Scientist: How does the starting antibody Fv sit on its target, a DUF2635 domain-containing protein from Enterobacterales?

Target: MFVVPAPERAVREPNSMRMLPDSGAWVPRNAFWLRRLRFKDVLEIPPPSKPAATRQTSAPAALSKQESSS

Starting design: VH: DVQLQQSGAELVRPGASVKLSCKASGYTFTDNYIHWVKQTPVHGLEWIGAIYPEDGTTAYSQKFKGKATKTADKSSSTAYMELRSLTSEDSAVYYCTIDRVSSNKLDYWGQGTLVTVSS VL: DIVMTQSPKSMSMSVGERVTLSCKASENINNFLSWYQQKPEQSPKLLIYGASNRFTGVPDRFTGSGSATDFTLTLSSVQAEDLADYYCGQNYNYPYTFGAGTKLELK

Folding the sequences together gives this model.
């Protein structure tokens, strides 16, 4: 799904440690992001008419939780 | 009313380990980041890392990898930080603080735990 | 790591004076800057977040401003209870980093 931060909100994804950009991003439909929608921390919107040039896959970021680096 | 209650002061010997606790109340424990911050007169405020208690995901400052280990117990709403292989450089006040996942600010701080490492 | 530089290191003030504290980031942090107050034997308390938003219960004599790399905290009329150490901190990227602080003292 494609989401943007709701007004006055700033969301950091725990696995990537990245801030959700104001322009939005493709994010996986995982438990973290579905909670952000439910709590109205993010809004699901139609994606930009032209996809970001750096995106190679739409694979969920949730796989980073399987890293042994703590 | 959000409250973070930290464990009491620790006096420990070099080479030992210590486990600090931070009990949270007045908010949803699992859907907020818990951060740990070290304070010394020499280095000021230093971020150690964060934990997302919902799934246990952690981030660490590179300086504290191998020194600090963070965990969380959802059933008791308590975050923990273990410091291992203590030296005098680890003598400090350690804070836990909340970061709402939607707000990206450190809005409530625990009272701090003084750790003193002495021979 | 993003380096946060605060100035001045300390200042002595009389009650009622206007005070301006500076905080500079080594790279663009947009508006992800917080200001903290710390009194002796106490933990830091959040004053300002998002560069300019007062946290709950913070008096309106505290005003945050700036963006990108240059930020200021202004006290329009210093009160005795405002005598403390003041820190800025960036919440843009991990590791979060803090300035060395500014000590505000009474003349």
């Amino acid at each position: 799904m494609f989401v943007v931060p709701a007004p006055e909100r700033a969301v950091r994804e725990p696995n990537s440690m990245r801030m959700l950009p104001d322009s939005g991003a493709w994010v996986p439909r995982n438990a973290f992001w579905l909670r952000r929608l439910r709590f109205k921390d993010v809004l699901e919107i139609p994606p930009p008419s032209k996809p970001a040039a750096t995106r190679q896959t739409s694979a969920p970021a949730a796989l980073s939780k399987q890293e042994s680096s703590s | 009313d959000v409250q973070l209650q930290q464990s009491g002061a620790e006096l420990v010997r070099p080479g030992a380990s210590v486990k600090l606790s931070c009990k949270a109340s007045g908010y949803t424990f699992t859907d907020n980041y818990i951060h740990w911050v070290k304070q010394t007169p020499v280095h000021g405020l230093e971020w150690i890392g964060a934990i997302y208690p919902e799934d246990g995901t952690t981030a660490y400052s590179q300086k504290f990898k191998g020194k600090a280990t963070k965990t969380a117990d959802k059933s008791s709403s308590t975050a923990y930080m273990e410091l291992r292989s203590l030296t005098s450089e680890d003598s400090a006040v350690y804070y836990c603080t909340i970061d709402r996942v939607s707000s990206n600010k450190l809005d409530y701080w625990g009272q701090g735990t003084l750790v003193t490492v002495s021979s | 790591d993003i380096v946060m530089t605060q100035s001045p290191k300390s200042m002595s003030m009389s009650v009622g004076e206007r005070v301006t504290l500076s905080c500079k980031a080594s790279e663009n942090i947009n508006n992800f800057l917080s200001w903290y107050q710390q009194k002796p034997e106490q933990s830091p308390k959040l004053l300002i977040y998002g560069a300019s938003n007062r946290f709950t219960g913070v008096p309106d004599r505290f005003t945050g401003s700036g963006s990108a790399t240059d930020f200021t905290l202004t006290l329009s009329s210093v009160q005795a209870e405002d005598l403390a150490d003041y820190y800025c901190g960036q919440n843009y990227n991990y590791p979060y980093t803090f300035g060395a602080g500014t000590k505000l003292e009474l003349k």

Colleague: All structures and binding outcomes here are computed predictions, not measurements. With each chain numbered sequentially, heavy-chain Tyr33, Tyr52 and Thr57 gather around Pro14 in a target loop. Heavy-chain Asp31 and Glu54 form salt bridges with Arg36 and Arg35, respectively, on a target helix. The light chain meets target Ala10, Arg12, Met17 and Met19.

Scientist: True or false: aspartate in place of light-chain Phe32 weakens binding.

Colleague: False; predicted binding barely shifts. Phenylalanine rests against target Ala10 and Met19, while aspartate finds no steady partner, so that packing seems dispensable. The starting design remains the incumbent, the best so far.

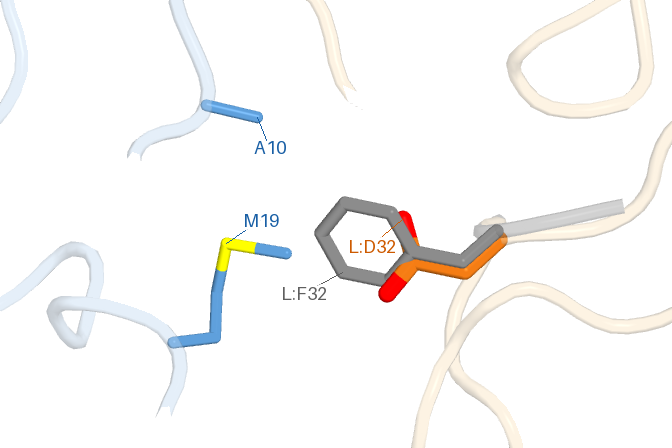
Aspartate (orange) in place of light-chain Phe32 (gray), with target Ala10 and Met19 (blue). Here and below, any dashes link polar atoms that lie close in one sampled model; the text goes by what most predictions agree on, which may be fewer bonds.

Scientist: Explain what lysine in place of heavy-chain Tyr52 does, together with serine in place of light-chain Asn91.

Colleague: They greatly impair predicted binding. The tyrosine lies against target Pro14 and Phe32 and hydrogen-bonds to Arg35, while the asparagine's backbone bonds to target Arg12. The mutant cannot be placed reliably, and neither mutation can be singled out.

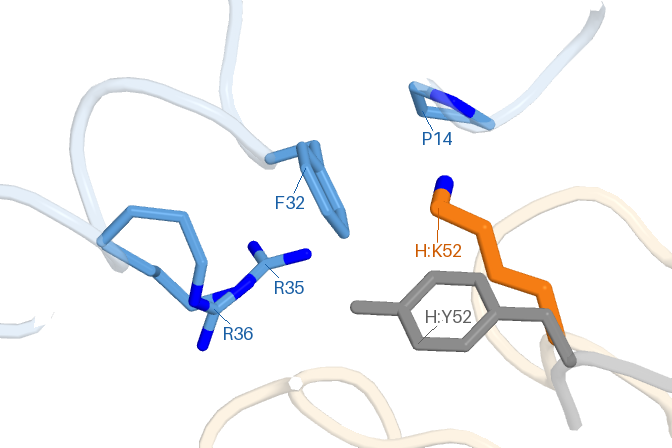
Lysine in place of heavy-chain Tyr52, with target Pro14, Phe32 and Arg35.

Scientist: Which way, if any, does binding move with asparagine in place of heavy-chain Tyr33 and phenylalanine in place of heavy-chain Tyr52?

Colleague: Far downward, the predictions say. Both hydroxyls go, which bonded to target Arg12's backbone and to Arg35, as does one ring beside target Pro14. With the new arrangement uncertain, which loss matters is unclear.

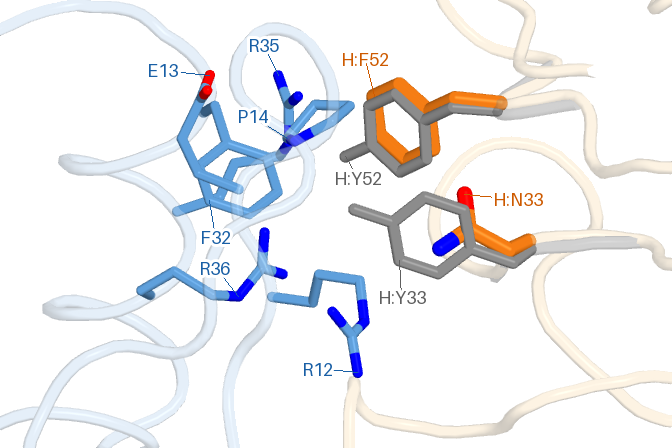
Heavy-chain asparagine 33 and phenylalanine 52 overlaid on the earlier pose, with target Arg12, Pro14 and Arg35.

Scientist: True or false: leucine in place of heavy-chain Glu54, with threonine in place of light-chain Asn93, weakens binding.

Colleague: True, it is predicted to weaken. Leucine cannot keep the salt bridge to target Arg35, whereas the asparagine only grazed target Arg12. Lost charge may contribute, but the mutations come together and yield no dependable pose.

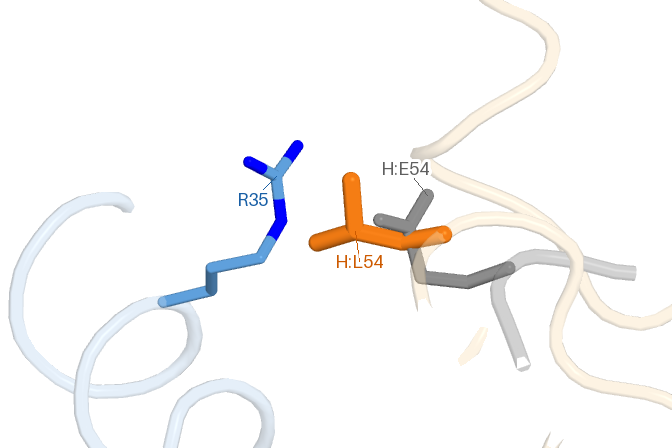
Leucine in place of heavy-chain Glu54, with target Arg35.

Scientist: What does alanine in place of heavy-chain Ser102 do to binding?

Colleague: It leaves predicted binding about unchanged. Alanine keeps the backbone hydrogen bond to target Ala10 and the contact with Asp41, and also reaches Arg9, though heavy-chain Ser103 loses its bond to target Ala10. The hydroxyl appears unnecessary. The incumbent stays.

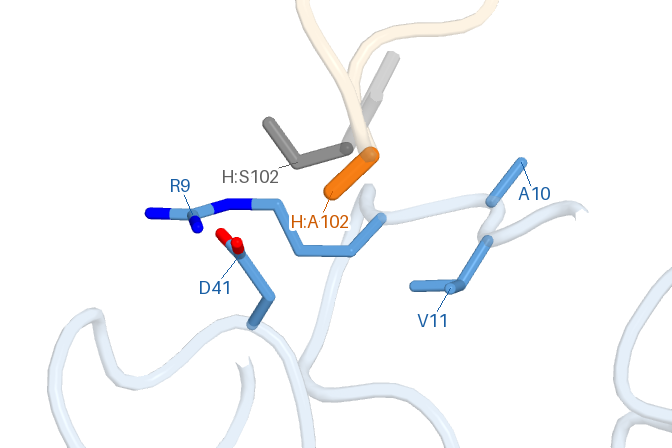
Alanine in place of heavy-chain Ser102, with target Arg9, Ala10 and Asp41.

Scientist: In what direction, if any, would glutamate in place of heavy-chain Ala59 move binding?

Colleague: Downward, as modelled. Alanine sits against target Met17. A longer, charged side chain probably suits that nonpolar neighbour poorly, though the mutant's contacts are unresolved.

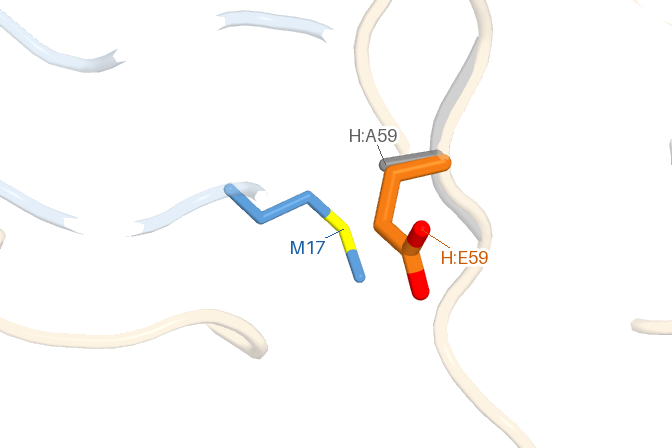
Glutamate in place of heavy-chain Ala59, overlaid on the earlier pose, with target Met17.

Scientist: True or false: alanine in place of heavy-chain Tyr52, plus arginine in place of heavy-chain Ser102, makes a weaker binder.

Colleague: True, far weaker by prediction. Alanine removes the ring lying against target Pro14 and Phe32, and arginine might crowd the backbone pairing with target Ala10. No trustworthy pose emerges, and either could be responsible.

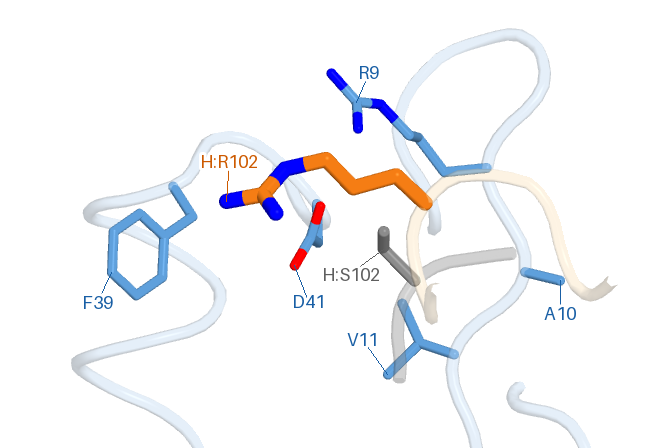
Arginine in place of heavy-chain Ser102, with target Ala10, Phe39 and Asp41.

Scientist: Explain what isoleucine in place of heavy-chain Tyr52 does alone.

Colleague: It severely impairs computed binding. Its contacts are uncertain, but being hydrophobic seems insufficient: isoleucine offers neither a flat ring for target Pro14 and Phe32 nor a hydroxyl for Arg35.

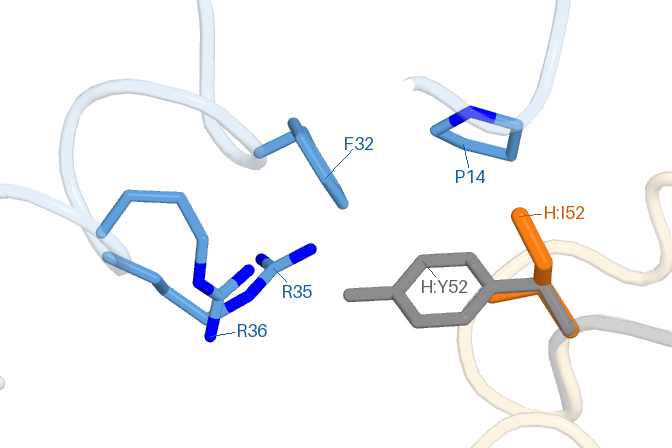
Isoleucine in place of heavy-chain Tyr52, overlaid on the earlier pose, with target Pro14, Phe32 and Arg35.

Scientist: Where, if anywhere, does glutamate in place of heavy-chain Tyr33 take binding?

Colleague: Steeply downward in the prediction, leaving no clear docking position. Tyrosine covers target Pro14 and bonds to Arg12's backbone. A flexible acid presumably cannot replace that ring's packing.

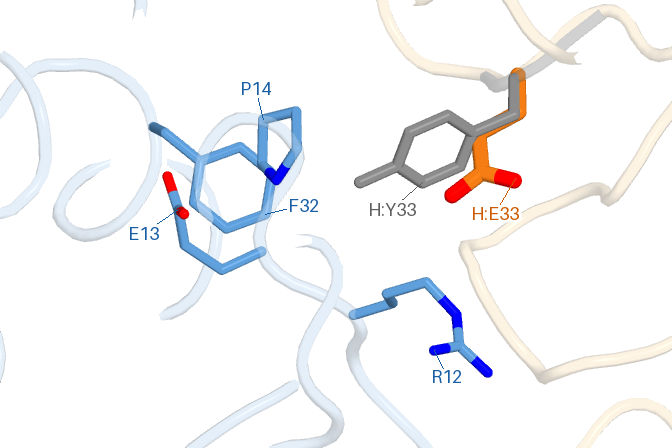
Glutamate in place of heavy-chain Tyr33, overlaid on the earlier pose, with target Arg12 and Pro14.

Scientist: True or false: arginine in place of heavy-chain Tyr52 weakens binding.

Colleague: True, expected binding falls sharply. The ring against target Pro14 and Phe32 is gone, and positive charge may repel target Arg35, although the resulting geometry is unsettled.

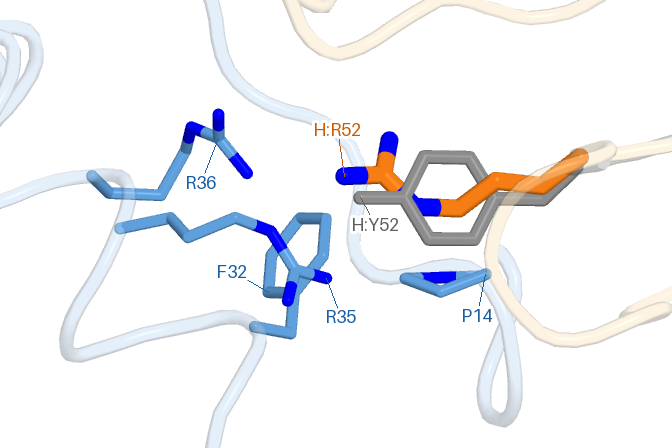
Arginine in place of heavy-chain Tyr52, overlaid on the earlier pose, with target Pro14, Phe32 and Arg35.

Scientist: Explain the effect of leucine in place of heavy-chain Ser102 with tryptophan in place of light-chain Tyr92.

Colleague: Together they badly impair predicted binding. The original residues bond through their backbones to target Ala10 and Arg12, respectively. Extra bulk could disturb either close approach, but there is no reliable structure to show it.

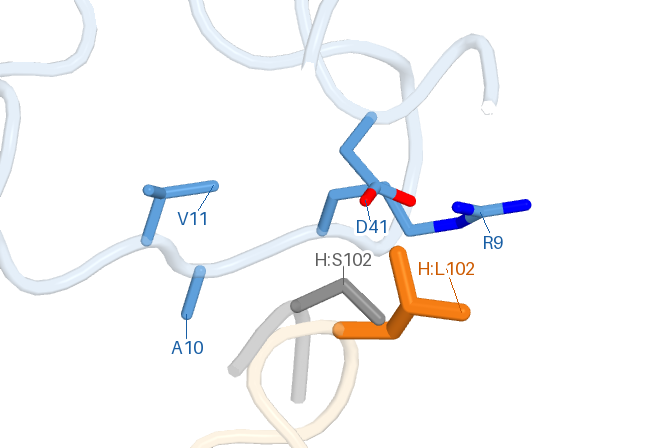
Leucine in place of heavy-chain Ser102, overlaid on the earlier pose, with target Ala10 and Asp41.

Scientist: Which way, if any, would tryptophan in place of heavy-chain Asn104 move binding?

Colleague: Far downward, as computed. Asparagine fits against target Met19. Tryptophan often pairs well with methionine but may be too large here; where this mutant sits is uncertain.

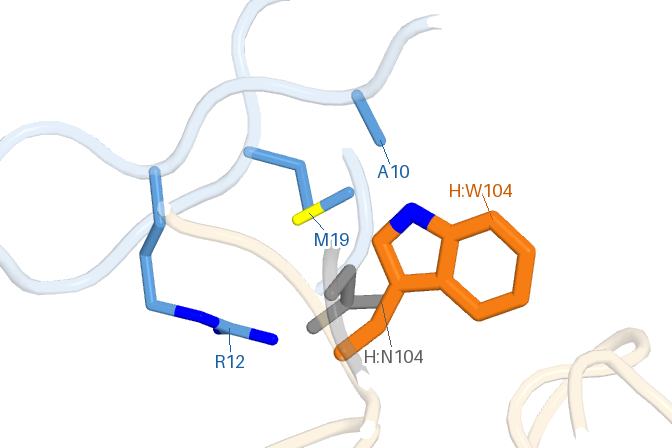
Tryptophan in place of heavy-chain Asn104, with target Ala10, Arg12 and Met19.

Scientist: True or false: serine in place of heavy-chain Thr57 weakens binding.

Colleague: False, predicted binding strengthens, and this mutant becomes the incumbent. Serine, one methyl smaller, still touches target Pro14 and hydrogen-bonds to Asn15, though it stops packing against the latter. Heavy-chain Tyr33 gains contact with target Arg12, while heavy-chain Glu54 loses its salt bridge. These mixed changes don't clearly explain the gain.

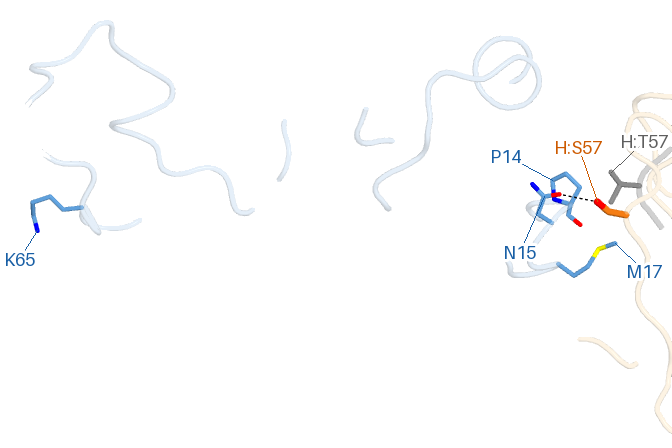
Serine in place of heavy-chain Thr57, with target Pro14, Asn15 and Met17.

Scientist: Explain what phenylalanine in place of heavy-chain Tyr33 does to this incumbent.

Colleague: It leaves modelled binding much the same and is not kept. The hydrogen bond to target Arg12's backbone disappears, but the ring still meets target Arg12, Pro14 and Met17. That suggests the ring matters more than its hydroxyl.

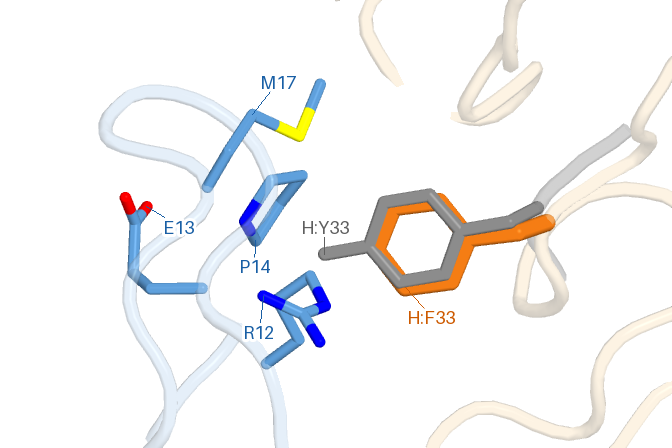
Phenylalanine in place of heavy-chain Tyr33, with target Arg12, Pro14 and Met17.

Scientist: In what direction, if any, does tyrosine in place of heavy-chain Asp55 move binding?

Colleague: Upward, by prediction, so it joins heavy-chain Ser57 in the incumbent. Aspartate only skimmed target Pro14 and Asn15, whereas tyrosine settles against both, plausibly covering that loop better. Heavy-chain Glu54 regains its salt bridge to target Arg35, while heavy-chain Ser57 stops packing against target Pro14.

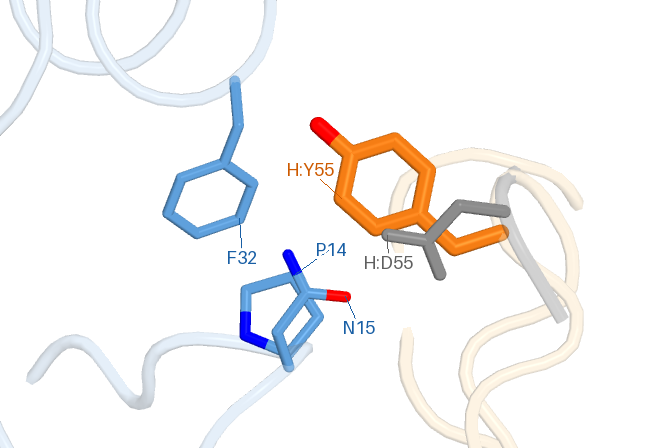
Tyrosine in place of heavy-chain Asp55, with target Pro14, Asn15 and Phe32.

Scientist: True or false: glycine in place of heavy-chain Ser102, with phenylalanine in place of light-chain Tyr96, weakens binding.

Colleague: False, it is predicted to strengthen, and both mutations carry forward. Glycine keeps the backbone bond to target Ala10 but gives up serine's contacts with Asp41. Phenylalanine loses tyrosine's hydrogen bond to target Arg12. Heavy-chain Ser103 and Asn104 also let go of target Ala10 and Met19, respectively. Such losses don't account for the improvement, and neither mutation earns sole credit.

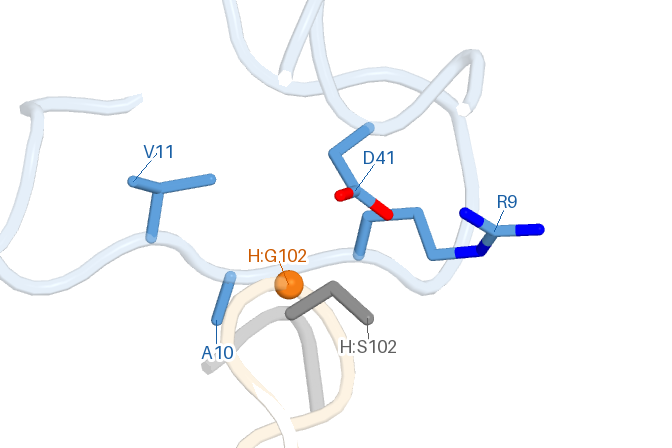
Glycine in place of heavy-chain Ser102, with target Ala10 and Asp41.

Scientist: Explain what aspartate in place of heavy-chain Tyr33 does alongside isoleucine in place of light-chain Tyr94.

Colleague: They greatly impair expected binding. Both rings lay against target Arg12 and Met17, and the heavy-chain one also covered Pro14. Losing that aromatic surface is a likely cause, though the new contacts and each mutation's share are unknown.

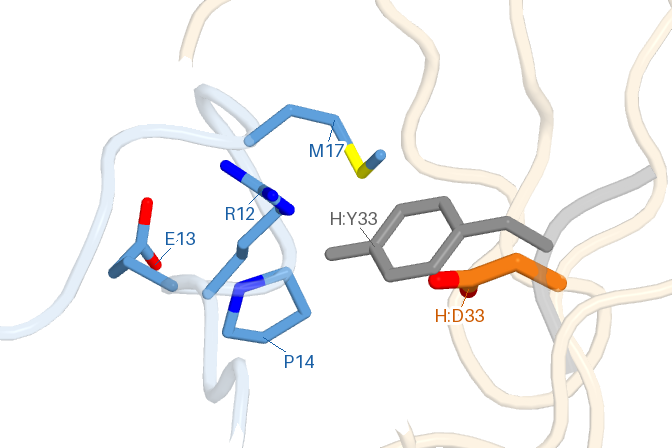
Aspartate in place of heavy-chain Tyr33, with target Arg12, Pro14 and Met17.

Scientist: Which way, if any, does binding go with proline in place of heavy-chain Val101 and lysine in place of light-chain Asn53?

Colleague: Downward, according to the predictions. Proline retains valine's contacts with target Phe32 and Arg36, and lysine forms a salt bridge with target Glu8, which asparagine scarcely reached. However, heavy-chain Ser57 loses its bond to target Asn15, and light-chain Phe32 leaves target Met19. Those losses may outweigh the new bridge.

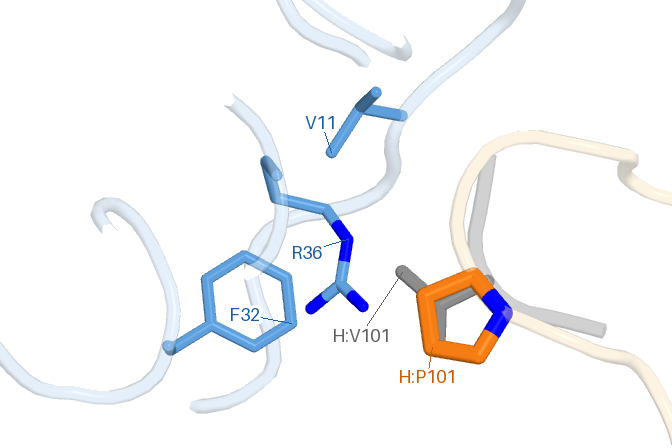
Proline in place of heavy-chain Val101, with target Val11, Phe32 and Arg36.

Scientist: Which design is best overall?

Colleague: The incumbent carrying heavy-chain Tyr55, Ser57 and Gly102 and light-chain Phe96. It is predicted to bind far better than the start, with moderate confidence in its interface.

Final design: VH: DVQLQQSGAELVRPGASVKLSCKASGYTFTDNYIHWVKQTPVHGLEWIGAIYPEYGSTAYSQKFKGKATKTADKSSSTAYMELRSLTSEDSAVYYCTIDRVGSNKLDYWGQGTLVTVSS VL: DIVMTQSPKSMSMSVGERVTLSCKASENINNFLSWYQQKPEQSPKLLIYGASNRFTGVPDRFTGSGSATDFTLTLSSVQAEDLADYYCGQNYNYPFTFGAGTKLELK

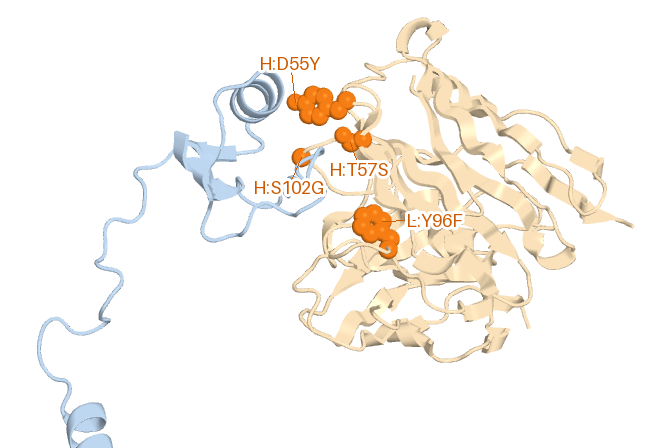
The final complex, target pale blue and binder pale orange, with side chains that differ from the start as orange spheres.

Scientist: So what does this target want from a binder?

Colleague: The predictions favor aromatic rings around the target's Pro14 loop: tyrosine or phenylalanine at heavy-chain 33, and tyrosine at heavy-chain 52 and 55. Nearby they favor small residues, serine at heavy-chain 57 and alanine at 59. Heavy-chain 102 pairs with target Ala10 through its backbone and accepts serine, alanine or, alongside light-chain Phe96, glycine. The best design also keeps acids at heavy-chain 31 and 54 facing the target's helical arginines, heavy-chain Val101 against target Phe32, and light-chain Tyr94 against target Arg12 and Met17.

They disfavor glutamate at heavy-chain 33 or 59, isoleucine or arginine at heavy-chain 52, and tryptophan at heavy-chain 104. Bulk at heavy-chain 102 also looks best avoided, though that evidence comes only from paired mutations.